# Mutating a minibinder against ribosome maturation factor RimP

The target was ribosome maturation factor RimP from Spirochaetales.

Target sequence: MKFTPRVKDAKDSAGQIYDTLEPVVKGLGMALIELAVSRHKGSGASKGSIQVKAVVYRAGAIGIDDCSKAHKAVMPRLELAFPGLDVYLEVSSPGIDRLIKDGSEFAHFEGRGVRCYRTDISDWTGGILLSSDDKGIVLKTLNGEASLEYEIIAKAKLDHSVEA

Starting binder: MRLRLRRRLGDVFEFEYDGRAFLRLYLEDGRLVARMARYDDDGDDDDRRIRSIITFYFDGPPDDEDYYDVADLIAAFMRFLA

A model of the two together, with the target as the first chain:
Amino acid sequence: MKFTPRVKDAKDSAGQIYDTLEPVVKGLGMALIELAVSRHKGSGASKGSIQVKAVVYRAGAIGIDDCSKAHKAVMPRLELAFPGLDVYLEVSSPGIDRLIKDGSEFAHFEGRGVRCYRTDISDWTGGILLSSDDKGIVLKTLNGEASLEYEIIAKAKLDHSVEA
Amino acid sequence: MRLRLRRRLGDVFEFEYDGRAFLRLYLEDGRLVARMARYDDDGDDDDRRIRSIITFYFDGPPDDEDYYDVADLIAAFMRFLA
Repeated sequence: MKFTPRVKDAKDSAGQIYDTLEPVVKGLGMALIELAVSRHKGSGASKGSIQVKAVVYRAGAIGIDDCSKAHKAVMPRLELAFPGLDVYLEVSSPGIDRLIKDGSEFAHFEGRGVRCYRTDISDWTGGILLSSDDKGIVLKTLNGEASLEYEIIAKAKLDHSVEA
Repeated sequence: MRLRLRRRLGDVFEFEYDGRAFLRLYLEDGRLVARMARYDDDGDDDDRRIRSIITFYFDGPPDDEDYYDVADLIAAFMRFLA
């Protein structure tokens, strides 16, 4: 698994949108976990559109009103940034089985259940996420603590079933 | 007041607000999900487009009402509408 923390001042348009929105979400006490942007050009008399999907999270727990606050804060910024386009915005919380796409995401989910597919044993290891850094994670498993480096993690997911 | 039941089909409940927005509660893989959506004002009823969506995944089993409060859900929906 890669560890690629997001770099400020990215040059592509998705990175520029992220740089615009991340401080807004952070100002609400949340993190912008994922941002997906799709732009569709106009046809005939139709103006183009931009579709934005943002996943937000608050360390510890997120509430439904947190998502409403994030949407209310983000939408005007997108409309200002793209005044000639139809803006579509979806804000969501993480799903309980979210695929963790990069090692830098783990820091958001300390205390949550995760499972990791390990290439060193060709099998899954599940546990409570105790800590993460730039080299790997530590899980509390049924058999004690497991220290996993990102190099041996092929894929990882949030796993609510280990939180019981 | 203007929030009325639009439809009920199995475990899906959908409430409509003033013809402009809905709140849908449903199960996805055994987990409760709340989806809020606002319609675009530009079309007629058949061509109205959704521009704003919130999708919230509740933690824990759907049978435990302690995972959410109806007042909190309504407050979140009203904030989304404003």

All structures and binding changes described here came from computation, not experiment.

## 1. R31F and I50M

Binder R31, on strand 4, rested against target I96, while loop residue I50 grazed target Y88. The mutant's predicted interface was far worse than that of the template, the best design so far. No reliable pose emerged, so contacts could not explain the loss.

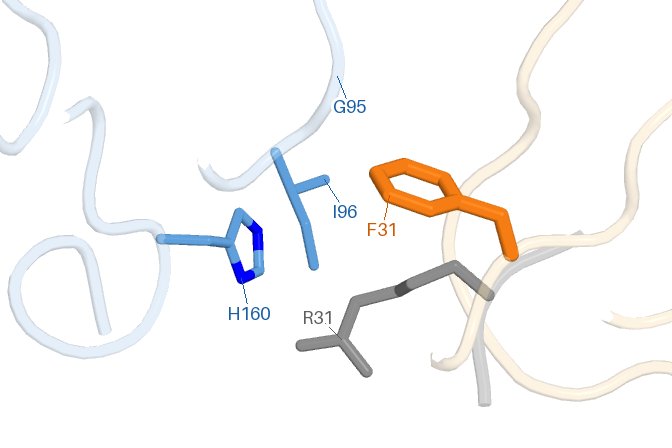
R31F near target G95, I96 and H160, with the old side chain gray, the new one orange and target residues blue. Each close-up shows one of several predicted models, with close polar atoms joined by dashes; some don't hold up in repeat predictions, and the text doesn't count them.

## 2. Y57V, A75R and F80Y

Y57, on strand 5, lay against target P94 and G95. On helix 1, A75 brushed target D65 and F80 contacted target H71. The mutant showed a predicted loss of affinity. V57 no longer reached P94, Y80 left H71, and R75 found no steady partner. Giving up both ring contacts may have contributed.

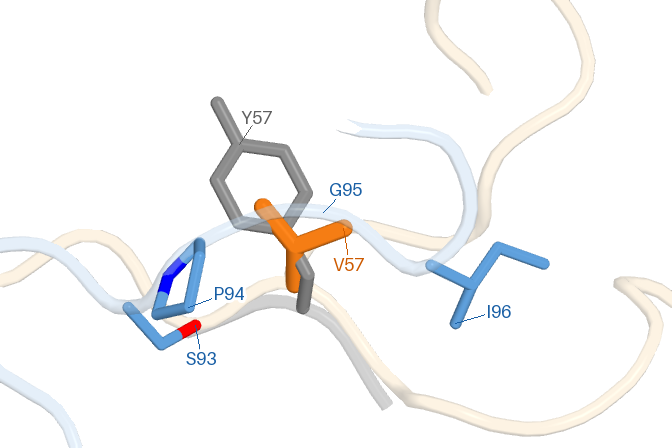
Y57V with target S93, P94, G95 and I96.

## 3. Y57F and D59S

Y57 covered target P94 and G95, and loop residue D59 formed a salt bridge with target R112. Computed binding was essentially unaltered, and the template stayed. F57 preserved the tyrosine's contacts, while S59 only skimmed target I96. Both the tyrosine hydroxyl and the salt bridge appeared dispensable.

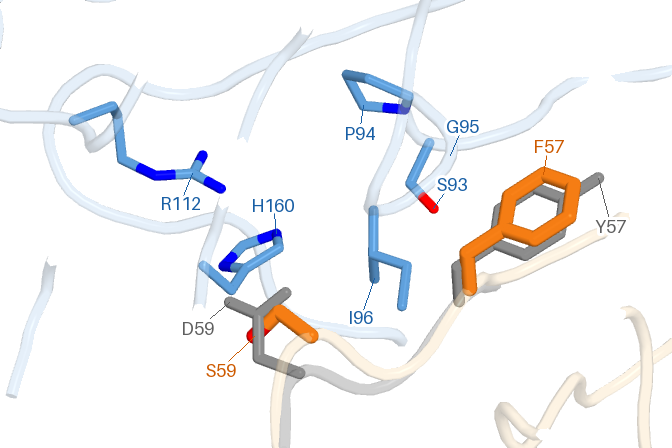
Y57F and D59S with target S93 to I96, R112 and H160.

## 4. I54V and P61R

I54, on strand 5, sat against target C67, S68 and H71; loop residue P61 had no steady target contact. Following these mutations, the binder was predicted to bind more strongly, and it became the template. V54 kept C67 and H71, R61 made no lasting contact, and binder L73 now reached target I64. The smaller valine may have let the surfaces settle together, although neither mutation was tested alone.

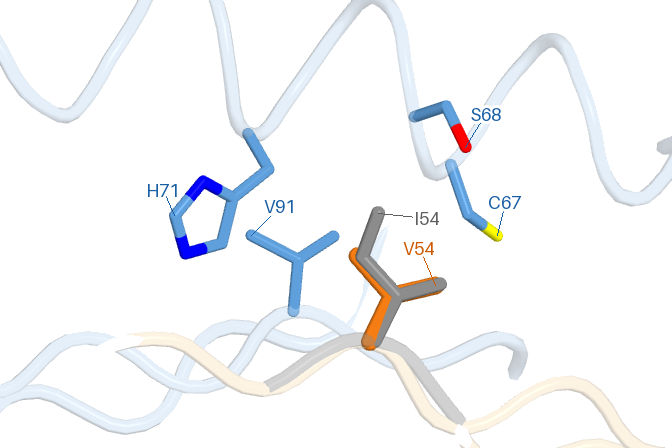
I54V with target C67, S68, H71 and V91.

## 5. R51V, F56Q and D59N

In the new template, strand 5 residue R51 lay along target Y88 and paired with target D86. On the same strand, F56 nestled against target I62, G63, I64 and S93, while D59 made a backbone hydrogen bond to target H160. The mutant looked like a far worse binder in the prediction. V51 kept only its backbone pairing with target L89, and N59 made glancing contacts. Q56 hydrogen-bonded to the I62 and I64 backbone, probably poor compensation for removing a ring from this largely nonpolar patch.

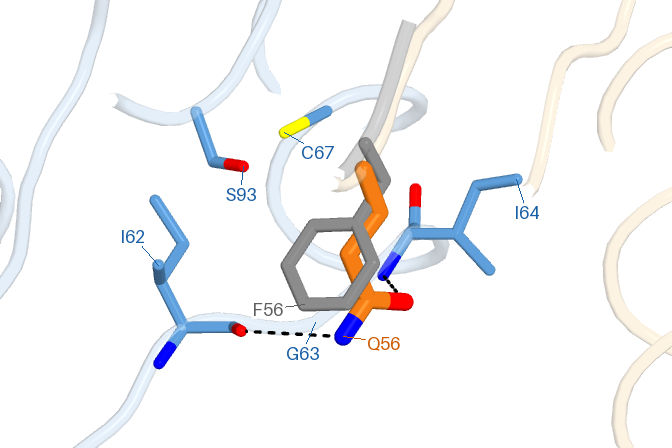
F56Q with target I62, G63, I64, C67 and S93.

## 6. R51A and F80T

R51 engaged target D86 and Y88, and F80 leaned on target H71. With these mutations, the modelled binder held the target far less firmly. Its placement was uncertain, but trimming two large side chains plausibly removed too much contact surface.

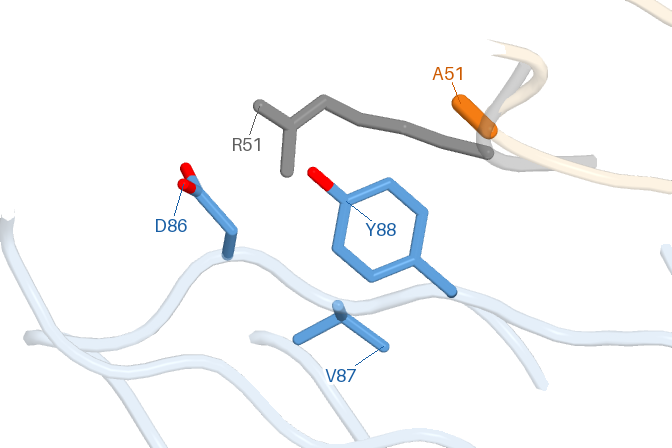
R51A with target D86, V87 and Y88.

## 7. I50L, Y57E and D59E

I50 grazed target Y88, Y57 covered target P94 and G95, and D59 bonded to target H160. The predicted interface was about equal to the template's, which was retained. L50 still just reached Y88. E57 lost P94 but hydrogen-bonded to the backbone of target I96, and E59 formed a salt bridge with target R112. Nearby like charges, target D97 and E163, may have offset these gains.

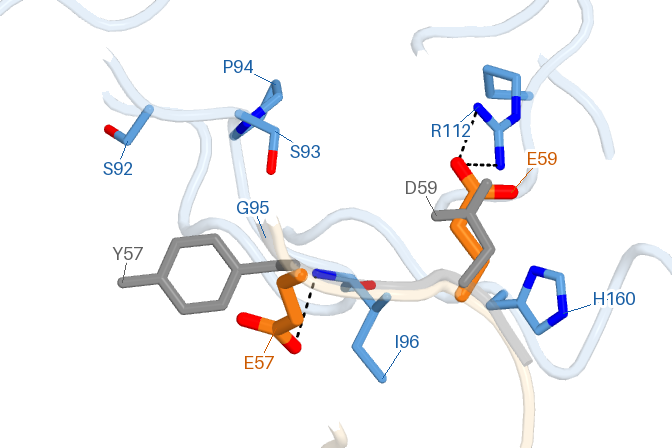
Y57E and D59E with target S92 to I96, R112 and H160.

## 8. R49V, F56L and D72R

Loop residue R49 and helix residue D72 lightly touched target Y88 and I64, respectively, while F56 packed against target I62 to I64. Predicted affinity fell sharply, and no dependable pose was found. Leucine may be hydrophobic yet the wrong shape to replace the ring, though the other mutations could also be responsible.

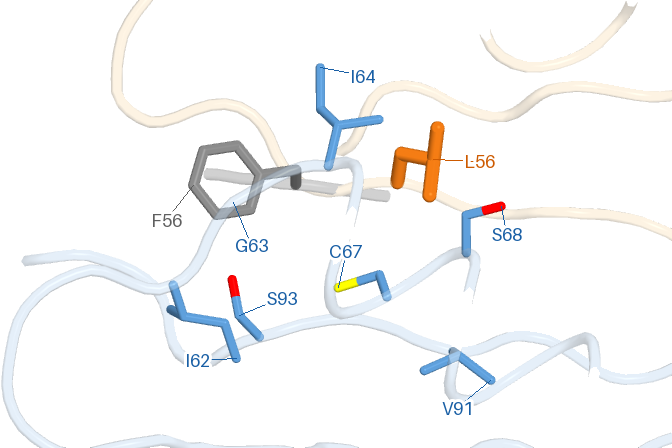
F56L with target I62, G63, I64, C67, S68, V91 and S93.

## 9. R51E and V54A

R51 paired with target D86, and V54 contacted target C67 and H71. Computed binding was much weaker, with no trustworthy pose. Glutamate could repel D86, and alanine might leave a gap beside C67.

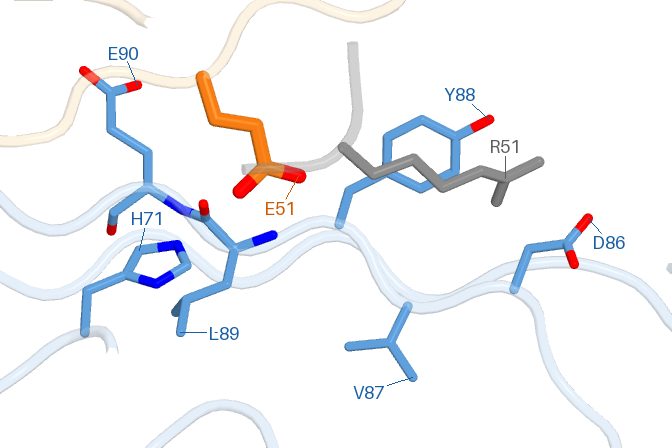
R51E, laid onto the template's pose, with target H71 and D86 to E90.

## 10. D59L and R79F

D59 bonded to target H160. R79, on helix 1, formed a salt bridge with target D65 but also lay near the positive target K69. Afterwards, the binder was expected to bind about as strongly as before, so the template stood. L59 met target I96, and F79 lay across target S68, K69 and K72. New packing and relief from repulsion perhaps balanced the lost polar bonds.

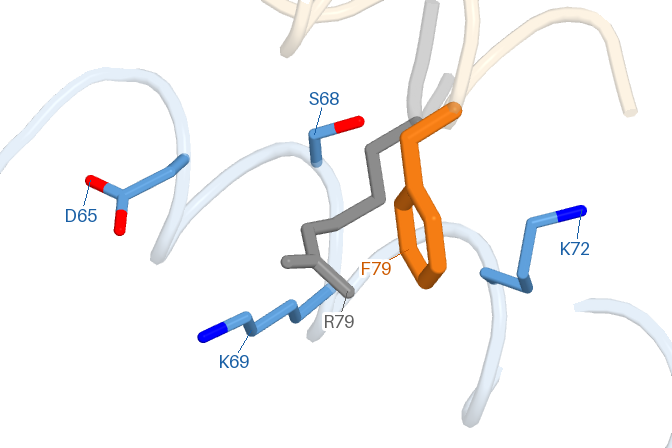
R79F with target D65, S68, K69 and K72.

## 11. A76I, R79E and F80N

Along helix 1, A76 touched target I64, D65 and S68, R79 paired with target D65, and F80 met target H71. In the model, this mutant looked like a much poorer binder. I76 lost the backbone hydrogen bond to S68, E79 only brushed target K72, and N80 bonded to D65 instead of covering H71. These shifts suggested that the helix had moved to a less favorable position.

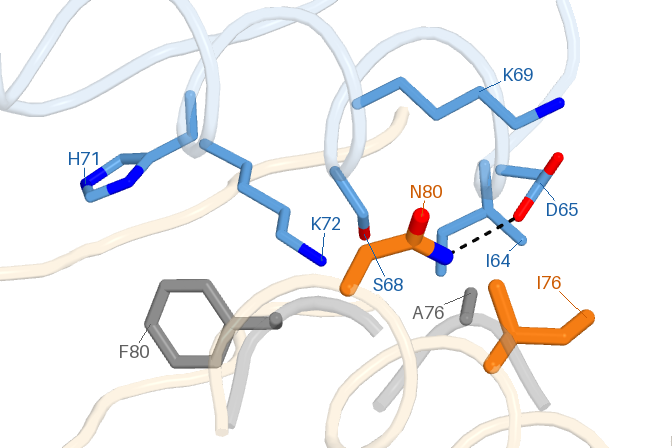
A76I and F80N with target I64, D65, S68, K69, H71 and K72.

## 12. R49W and R79Y

R49 skimmed target Y88, and R79 paired with target D65. With these mutations, the binder was predicted to hold on about as firmly, and the template remained. W49 packed against Y88, and Y79 against target S68, K69 and K72. Again, a ring seemed able to stand in for the salt bridge.

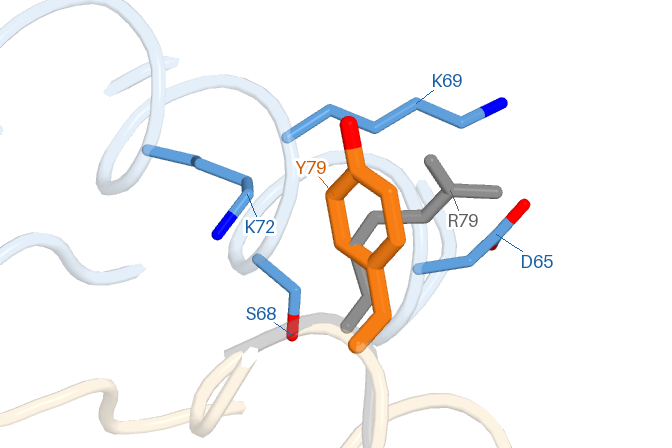
R79Y with target D65, S68, K69 and K72.

## 13. M36K, Y57F and R79Q

M36, on strand 4, contacted target I64; Y57 covered target P94 and G95; R79 paired with target D65. The predicted interface was far worse than the template's and had no settled pose. Since Y57F and other replacements of R79 had been tolerated, the lysine's charge beside nonpolar I64 was the leading suspect.

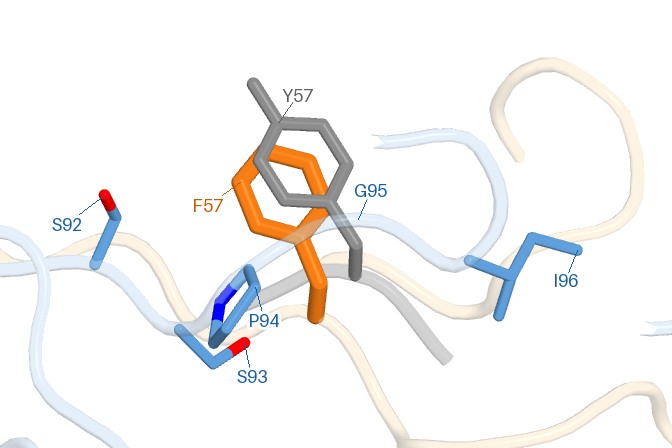
Y57F with target S92 to I96.

## 14. R31Q, I50V and I53L

R31 touched target I96 and paired with target D97, and I50 grazed target Y88. I53, on strand 5, contacted target E90 and made backbone hydrogen bonds with target L89 and V91. The mutant showed a predicted affinity gain and became the template. Q31 exchanged the salt bridge for a hydrogen bond to the I96 backbone, while V50 still brushed Y88. L53 kept the isoleucine's contacts and added a backbone hydrogen bond to target H71. The new bonds may have helped, but no single mutation could be credited.

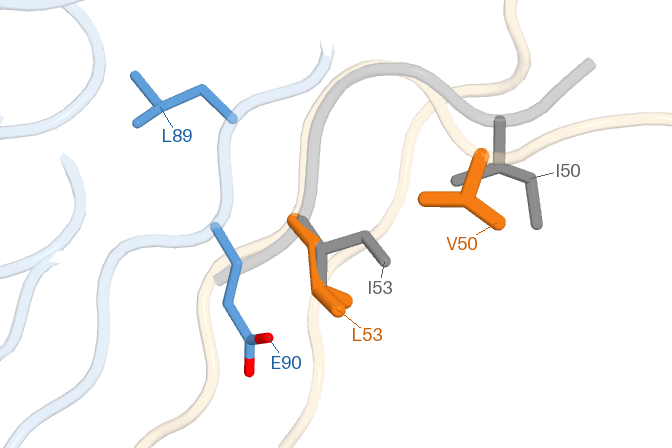
I53L and I50V with target L89 and E90.

## 15. F56E and L73Y

F56 and helix residue L73 both pressed against target I64. Computed binding was far weaker, and the binder could not be placed with confidence. A charge and a bulkier, more polar side chain probably suited this hydrophobic patch poorly.

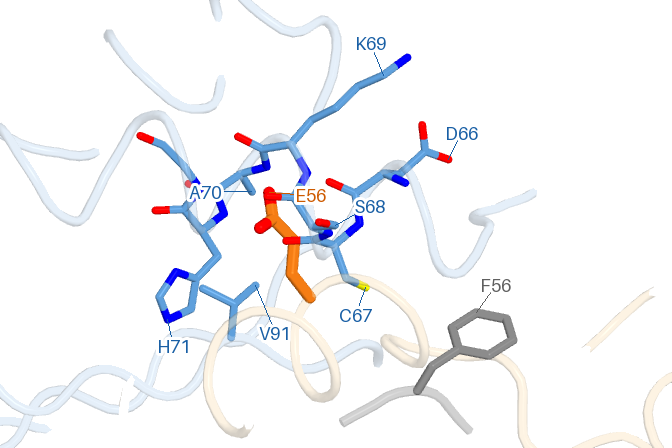
F56E, laid onto the template's pose, with target D66 to K72 and V91.

## 16. R51K, L73Y and A76S

R51 lay along target Y88, L73 contacted target I64, and A76 grazed target I64 and D65. Following these mutations, the binder was predicted to bind much more weakly. K51 retained Y88 and gained target V87, but Y73 made only slight contact with I64, S76 had no steady partner, and binder R79 lost its salt bridge. The tyrosine may have displaced the helix.

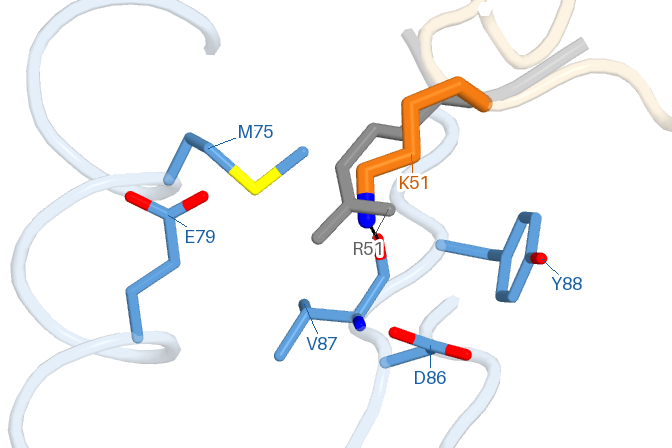
R51K with target M75, E79, D86, V87 and Y88.

## What the predictions favor

The best design was mutant 14, which carried R31Q, I50V, I53L, I54V and P61R.

Final binder: MRLRLRRRLGDVFEFEYDGRAFLRLYLEDGQLVARMARYDDDGDDDDRRVRSLVTFYFDGRPDDEDYYDVADLIAAFMRFLA

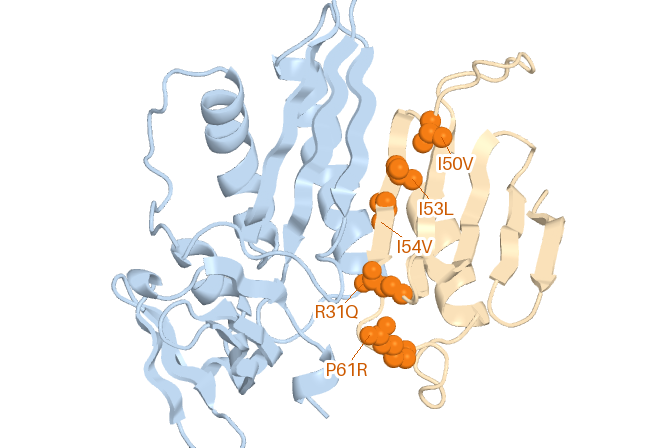
The final complex, with the target pale blue, the binder pale orange and mutated side chains as orange spheres.

The predictions favored a binder strand, residues 51 to 57, paired through its backbone with target L89, V91 and S93. Along it, they preferred arginine at 51 against target Y88, leucine at 53 beside target E90, valine at 54 against target C67 and H71, and phenylalanine at 56. Binder F56, M36 and L73 supplied hydrophobic cover for target I64, and Q31 bonded to the backbone of target I96.

Binder positions 57, 59 and 79 were more forgiving, and the salt bridges at the latter two seemed replaceable. The changes to avoid were charge or extra bulk around target I64, and replacement of binder R51, F56 or F80. Because every mutant combined several mutations, these preferences remain inferences.